Engineer: The surface this antibody Fv covers on the gp41-1 intein is a stretch of mostly polar loops beside strands bearing hydrophobic side chains.

The target sequence is: SGGALDLKTQVQTPQGMKEISNIQVGDLVLSNTGYNEVLNVFPKSKKKSYKITLEDGKEIICSEEHLWPTQTGEMNISGGLKEGMCLYVKEMMLKKILKIEELDERELICIEVSGNHLFYANDILTHN

The starting Fv is: VH: QVQLQESGPGLVAPSQSLSITCTVSGFSLTKYGVNWVRQPPGKGLEWLGMIMMFDFAMYNSALKSRLSISKDNSKSQVFLKMNSLHTDDTARYYCARNYGISMDYWGQGTTLTVSS VL: DIVLTQSPASLSASVGETVTITCRASGNVSDFLAWYQQKQGKSPQLLVYSADDLEDGVPSRFSGSGSGTQYSLKINSLQPEDFGSYYCQHLDVDTLTFGGGTKLEIK

Predicted complex (target, then binder):
């Protein structure tokens, strides 16, 4: 896996929202099916980054290989994820991608979660 | 090695129900959506619906009241059910894998004839 | 819902000619448009995705173009195997739509 998210990405825990960079193994994070347990936290790495902006104003910064559930299946930017495709937000609502912007390299982080390997990041459903 | 194969009853009487199975290989239904598309003889393509990587299905709004799409991820099978068949439902039925906005792999299709 | 209108509905052409098929959308589809070829008795095959990206294995004589509401598929120097039907397709949030098709016949 090469997928990673910005260090300031917000993740919902039973104790409230938490930056992904502060997530530890054993923490619970919200998924579409309830809480999943964090199984691994991988070392930070500097990667080419992209900002995805959704039609409801949500934004998230990820690496090009980070996998996203879409209305048609799992997809990443390197595999052709583009404006006009949809990501899931809470309550499994689809929201259209308005813009994908390439950014300079920045430190990103990857976590692995249990169960279906999905969790909400900035309230957007993502694959670990 | 991506493959999709449709299997259905061939001939069904009006007012009865259709059940067609799409068996897939070379990819996981937990990662890709699958569409159902039909084509009446001599006519164009009509999208029926899709089942997404989750168990959510989306349907052609004109047919939604008669359609049900489901899947069994462990058996690599997608199911199309259609109730209250009319002779207008005579067509070749295809399943096709989503990739991005398009359908990159298609089955060979199976013919359904709705006739007394 | 987006409606896709293809023109012409049918077209006769000779081997070696260059032809263009159009697909007009009832609203902006933002280059989320695909083209399929269907030969007689066969399943459709993807030719072009995202308006102008050629699927692997498709001959370079095929090209897609367009933006907004107006899209085209161009076939340079027609070959005998190019005759058949062509469909455009759009996927919006929860609805997939095909154009009515263009039948390309040998003259």
């Amino acid at each position: 896996s090469g997928g990673a998210l910005d260090l300031k990405t917000q993740v919902q825990t039973p104790q409230g929202m938490k930056e992904i960079s502060n997530i530890q193994v054993g923490d619970l994070v919200l998924s579409n099916t309830g809480y999943n347990e964090v199984l691994n936290v991988f070392p930070k790495s500097k990667k080419k980054s992209y900002k995805i902006t959704l039609e409801d104003g949500k934004e998230i910064i990820c690496s090009e290989e980070h996998l996203w559930p879409t209305q048609t299946g799992e997809m990443n930017i390197s595999g052709g994820l583009k404006e006009g495709m949809c990501l899931y937000v809470k309550e499994m609502m689809l929201k259209k991608i308005l813009k994908i912007e390439e950014l300079d390299e920045r430190e990103l982080i990857c976590i692995e979660v249990s169960g279906n390997h999905l969790f909400y990041a900035n309230d957007i459903l993502t694959h670990n | 090695q991506v493959q999709l194969q449709e299997s259905g009853p061939g001939l069904v009487a009006p007012s009865q129900s259709l059940s067609i199975t799409c068996t897939v290989s070379g990819f996981s239904l937990t990662k890709y959506g699958v569409n159902w598309v039909r084509q009446p003889p001599g006519k164009g393509l009509e999208w029926l619906g899709m089942i997404m990587m989750f168990d959510f299905a989306m349907y052609n709004s004109a047919l939604k009241s008669r359609l049900s799409i489901s899947k069994d991820n462990s058996k690599s099978q997608v199911f199309l059910k259609m109730n209250s068949l009319h002779t207008d439902d005579t067509a070749r039925y295809y399943c096709a894998r989503n990739y991005g906005i398009s359908m990159d792999y298609w089955g060979q299709g199976t013919t359904l004839t709705v006739s007394s | 819902d987006i409606v896709l209108t293809q023109s012409p509905a049918s077209l006769s052409a000779s081997v070696g000619e260059t032809v263009t098929i159009t697909c007009r959308a009832s609203g902006n589809v933002s280059d989320f448009l695909a083209w399929y070829q269907q030969k007689q008795g066969k399943s459709p095959q993807l030719l072009v995705y995202s308006a102008d990206d050629l699927e692997d294995g498709v001959p370079s004589r095929f090209s897609g173009s367009g933006s907004g509401t107006q899209y085209s598929l161009k076939i340079n120097s027609l070959q005998p195997e190019d005759f058949g039907s062509y469909y455009c397709q759009h996927l919006d949030v929860d609805t997939l739509t095909f154009g009515g098709g263009t039948k390309l016949e040998i003259k």

How do they meet?

Analyst: Every structure and binding effect here is a computed estimate that only experiments could confirm. HC and LC mark the antibody's heavy and light chains, each numbered sequentially. HC CDR1 and CDR3 hydrogen-bond to the loop carrying target T72 and E74, while HC CDR2 covers target P69, Y88 and M92. The LC lies along target K82 to C86.

Engineer: What happens with HC F54->Q and LC S50->Y, each in its chain's CDR2?

Analyst: The pair is predicted to be severely damaging. HC F54 sits among target P69, Y88, M92, L118 and L125, while LC S50 only grazes target K82. The mutant cannot be placed reliably, so its contacts are unknown. Polar glutamine probably suits that hydrophobic patch poorly, but either replacement could contribute.

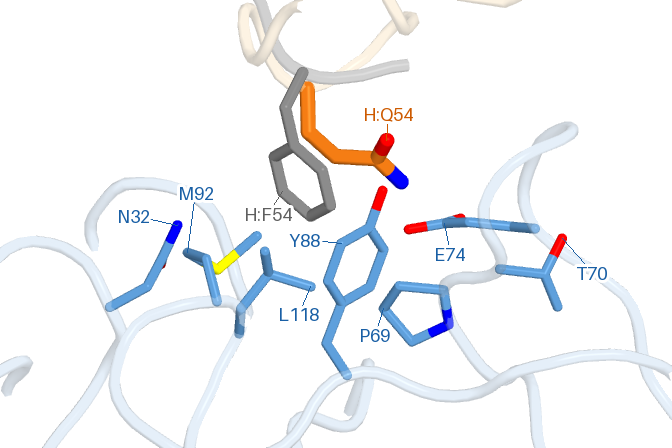
HC F54->Q near target P69, Y88 and M92, with the old side chain gray, the new one orange and target residues blue. Throughout, dashed lines are the polar contacts of just the one model drawn; a bond that most other predictions lack is treated as absent in the text.

Engineer: And HC G100->L, in CDR3?

Analyst: Predicted binding is reduced. Leucine keeps glycine's backbone hydrogen bond to target T72 and reaches target M75. However, HC K31 and G33 lose their backbone bonds to target E74 and T72, and HC F54 leaves target L125. Fitting the branched side chain may shift the neighbouring loops.

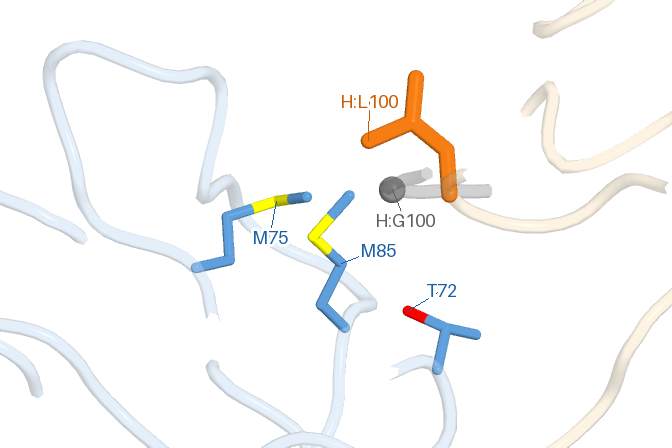
HC G100->L beside target T72, M75 and M85.

Engineer: What about HC I101->M, next door?

Analyst: This mutant is predicted to bind better and becomes the current lead. Both side chains touch target M85, and the LC loses contacts, including its D53 salt bridge to target K82, so the contacts don't explain the gain. Flexible, unbranched methionine may simply fit more comfortably.

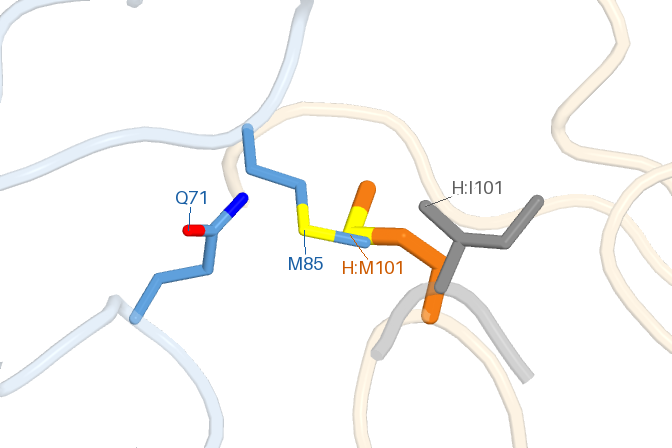
HC I101->M with target Q71 and M85.

Engineer: From there, how do HC M53->L and HC M101->G fare?

Analyst: The modelled interface deteriorates sharply. In CDR2, leucine retains target P69 and G73 but loses E74. Glycine gives up target M85 and merely brushes T72. Removing that side chain plausibly costs packing and loosens CDR3, though the two effects aren't separated.

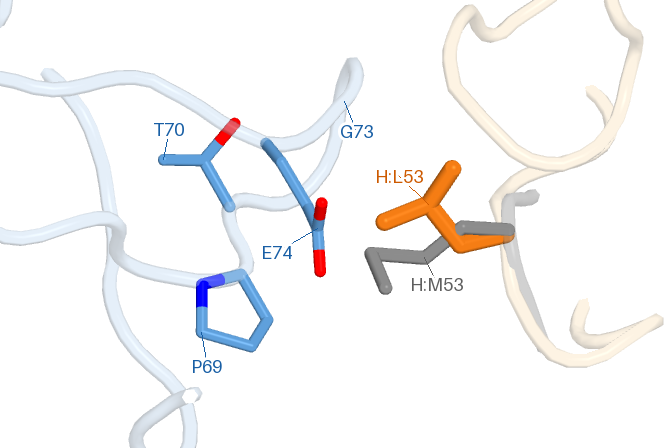
HC M53->L against target P69, G73 and E74.

Engineer: What comes of HC G100->H with LC S50->F?

Analyst: Predicted binding is improved, and both join the current lead. Histidine keeps the backbone bond to target T72, rests against M75 and hydrogen-bonds to the G79 backbone. Phenylalanine covers target G80, K82 and M85, where serine hardly reaches K82. HC N98 and M101 gain hydrogen bonds to target T72, while HC G33 and Y99 lose theirs to the target. Both larger side chains appear to fill unused space.

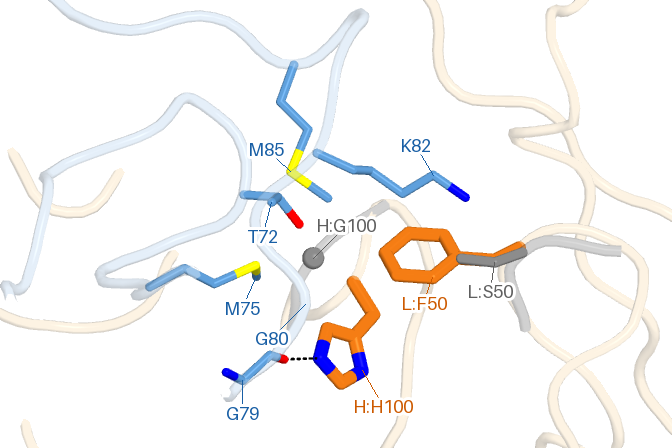
HC G100->H and LC S50->F among target M75, G79, K82 and M85.

Engineer: And HC H100->S on its own?

Analyst: It is predicted to bind worse. Serine preserves the backbone bond to target T72 but loses the M75 contact and the G79 hydrogen bond. This suggests that histidine's reach and polar ring matter in their own right.

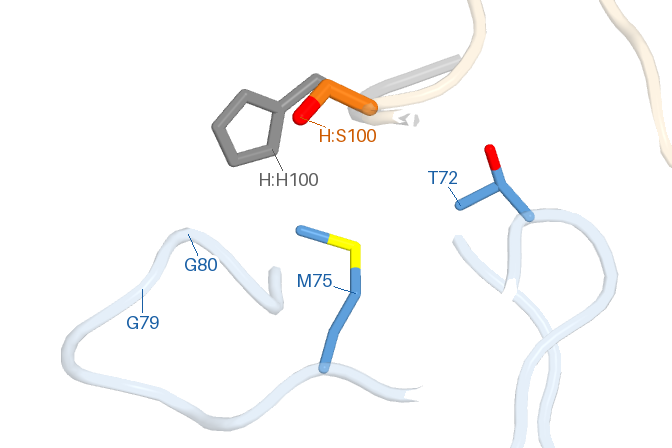
HC H100->S near target T72, M75 and G79.

Engineer: How about HC K31->M in CDR1 and LC V93->L in CDR3?

Analyst: Together they are predicted to be damaging. Methionine keeps the backbone bond to target E74 and lies against that residue, but cannot form lysine's salt bridge. Leucine holds target L94 while losing valine's contact with C86. Lost charge pairing or altered shape could be responsible.

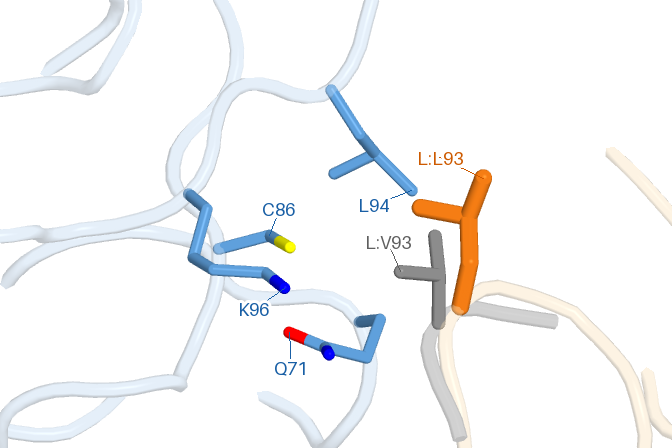
LC V93->L beside target C86 and L94.

Engineer: What does LC F50->Y do?

Analyst: It reduces predicted binding. The ring still meets target K82 and M85, but no longer G80. Tyrosine adds only a hydroxyl, which may be awkward to accommodate there and nudge the ring aside.

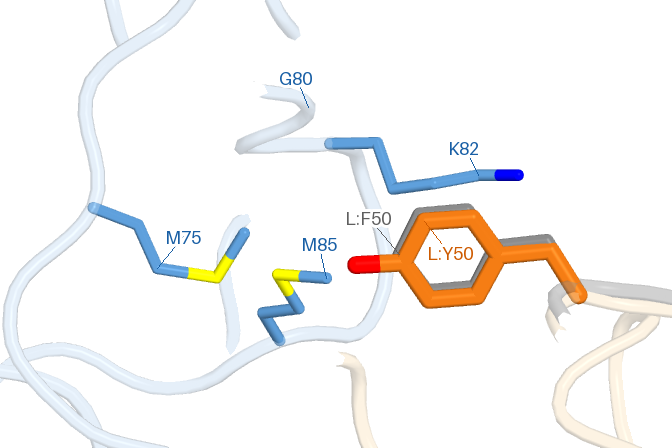
LC F50->Y with target G80, K82 and M85.

Engineer: And HC F54->M with HC Y99->F, in CDR2 and CDR3?

Analyst: The modelled interface deteriorates. Methionine touches the same hydrophobic patch as phenylalanine, and either ring at HC 99 contacts target M75. With the same partners throughout, the contacts leave this decline unexplained.

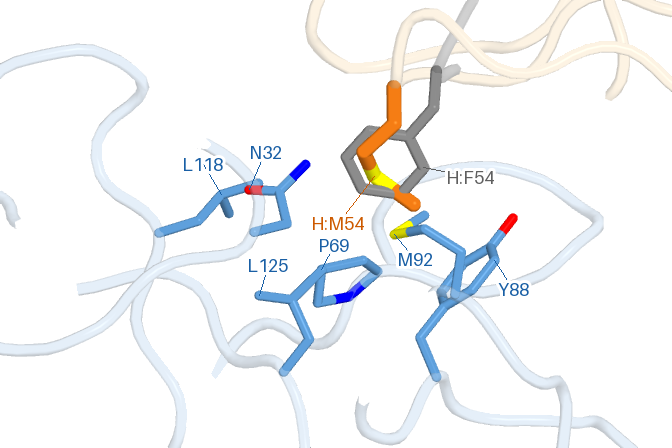
HC F54->M among target P69, Y88, M92, L118 and L125.

Engineer: What follows from LC F50->W plus LC D92->T?

Analyst: This mutant is predicted to bind worse. Tryptophan adds target M75 to phenylalanine's contacts, but HC Y99 and H100 both lose that residue, and HC H100 loses its bond to target G79. The bulkier ring may crowd out HC CDR3. In LC CDR3, aspartate and threonine both make only marginal contact.

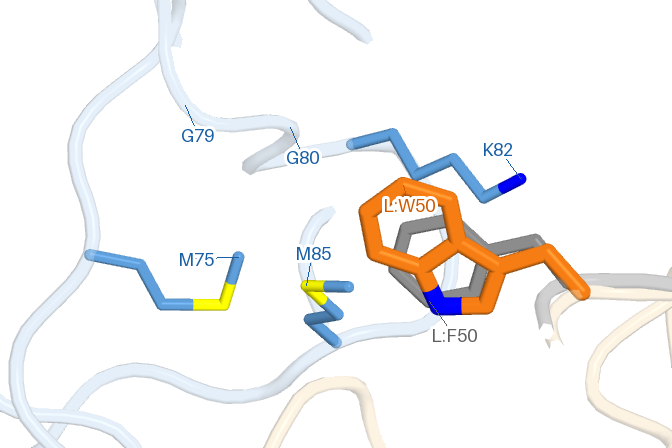
LC F50->W near target M75, G79, K82 and M85.

Engineer: How do HC G33->N, in CDR1, and HC F54->L fare?

Analyst: The pair is predicted to be advantageous and enters the current lead. Glycine has no steady contact by now, whereas asparagine hydrogen-bonds to the target Q71 backbone. Leucine keeps target Y88, M92 and L125 but releases P69 and L118. HC F56 regains target M92, while HC Y99 loses target M75 and HC H100 its bond to target T72. The new hydrogen bond may offset these losses, but neither replacement is tested alone.

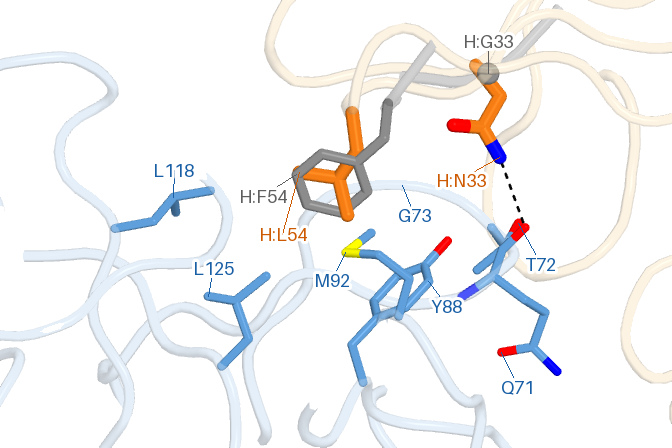
HC G33->N and HC F54->L with target Q71, Y88, M92 and L125.

Engineer: What about HC M50->R, in CDR2, with HC Y99->R?

Analyst: Predicted binding is reduced. HC 50 only skims target Q71 either way, and HC 99 goes from faint contact with target T72 and G79 to T72 alone. Neither arginine finds a salt bridge on the target, so unpaired charge is a possible cost.

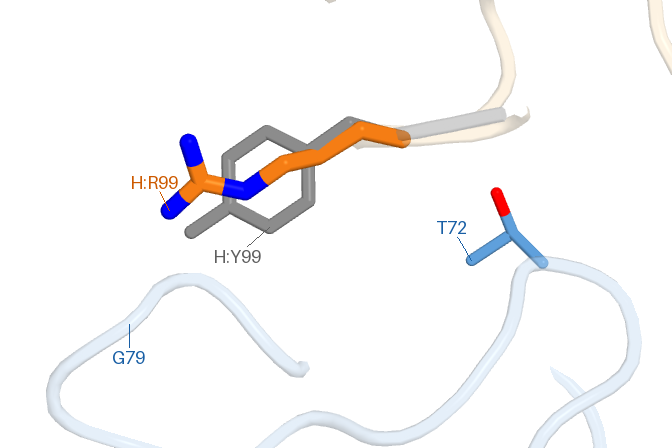
HC Y99->R near target T72 and G79.

Engineer: And HC N98->S, in CDR3?

Analyst: It is predicted to bind far worse. Both residues lie against target T72, so the contacts don't account for so large a drop. Asparagine may help hold the shape of CDR3 in a way the shorter serine cannot.

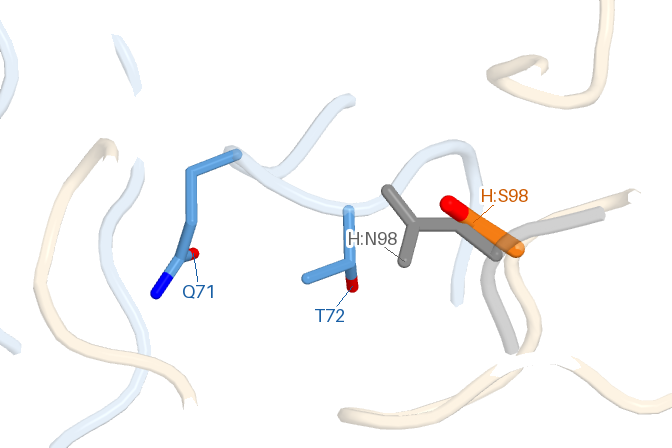
HC N98->S beside target Q71 and T72.

Engineer: What happens with HC Y99->F and LC L91->Q, one in each CDR3?

Analyst: They are predicted to be tolerated, with binding about unchanged, and the current lead stays. Phenylalanine remains peripheral, like tyrosine. Glutamine turns leucine's glancing contact with target Q71 into a hydrogen bond to its backbone, perhaps only repaying the cost of shedding water.

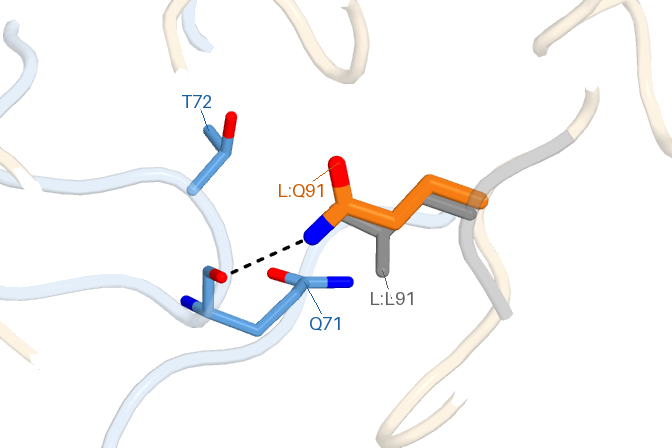
LC L91->Q with target Q71 and T72.

Engineer: And HC Y99->Q with HC M101->S?

Analyst: Predicted binding is greatly reduced. In the current lead, HC Y99 scarcely meets the target, but HC M101 nestles against target Q71, T72 and M85 and bonds to T72 through its backbone. The mutant has no dependable modelled arrangement. Losing methionine's packing is a plausible cause, though glutamine may contribute.

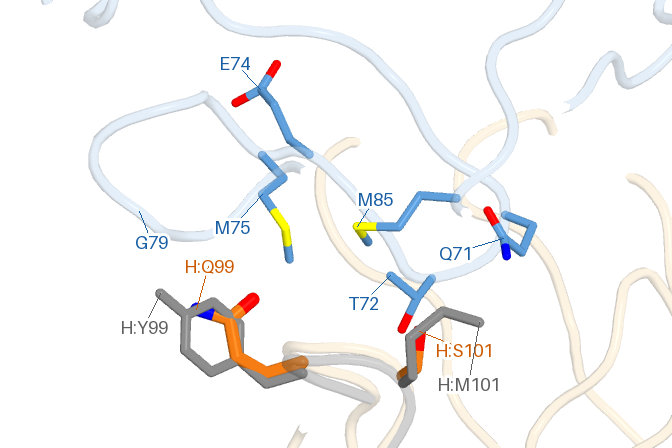
HC Y99->Q and HC M101->S among target Q71, T72, M75 and M85.

Engineer: Which design comes out best overall?

Analyst: The one carrying HC G33->N, F54->L, G100->H and I101->M with LC S50->F. It is predicted to bind far better than the start, with a confidently modelled interface.

Its sequence is: VH: QVQLQESGPGLVAPSQSLSITCTVSGFSLTKYNVNWVRQPPGKGLEWLGMIMMLDFAMYNSALKSRLSISKDNSKSQVFLKMNSLHTDDTARYYCARNYHMSMDYWGQGTTLTVSS VL: DIVLTQSPASLSASVGETVTITCRASGNVSDFLAWYQQKQGKSPQLLVYFADDLEDGVPSRFSGSGSGTQYSLKINSLQPEDFGSYYCQHLDVDTLTFGGGTKLEIK

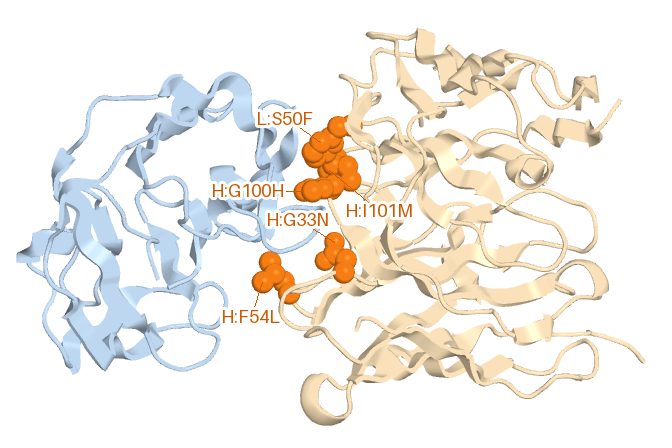
The whole final complex, with the target pale blue, the binder pale orange and side chains that differ from the start as orange spheres.

Engineer: So what does this target want from a binder?

Analyst: The predictions favor hydrogen bonds to its exposed backbone, flanked by well-fitted hydrophobic groups. HC CDR3 is central, with asparagine at 98 against target T72, histidine at 100 spanning target M75 and G79, and methionine at 101 reaching target M85. LC 50 does best as phenylalanine over target K82 and M85. HC 54 suits a hydrophobic residue against target Y88, M92 and L125, with leucine favored alongside HC N33, which bonds to the target Q71 backbone. HC K31, HC M53 and LC V93 seem worth keeping, although that evidence comes from paired replacements.

The predictions argue against serine at HC 98, serine or leucine at HC 100, and tyrosine at LC 50. Paired mutants also caution against tiny residues at HC 101, a polar one at HC 54, tryptophan at LC 50 and arginines with no acidic partner.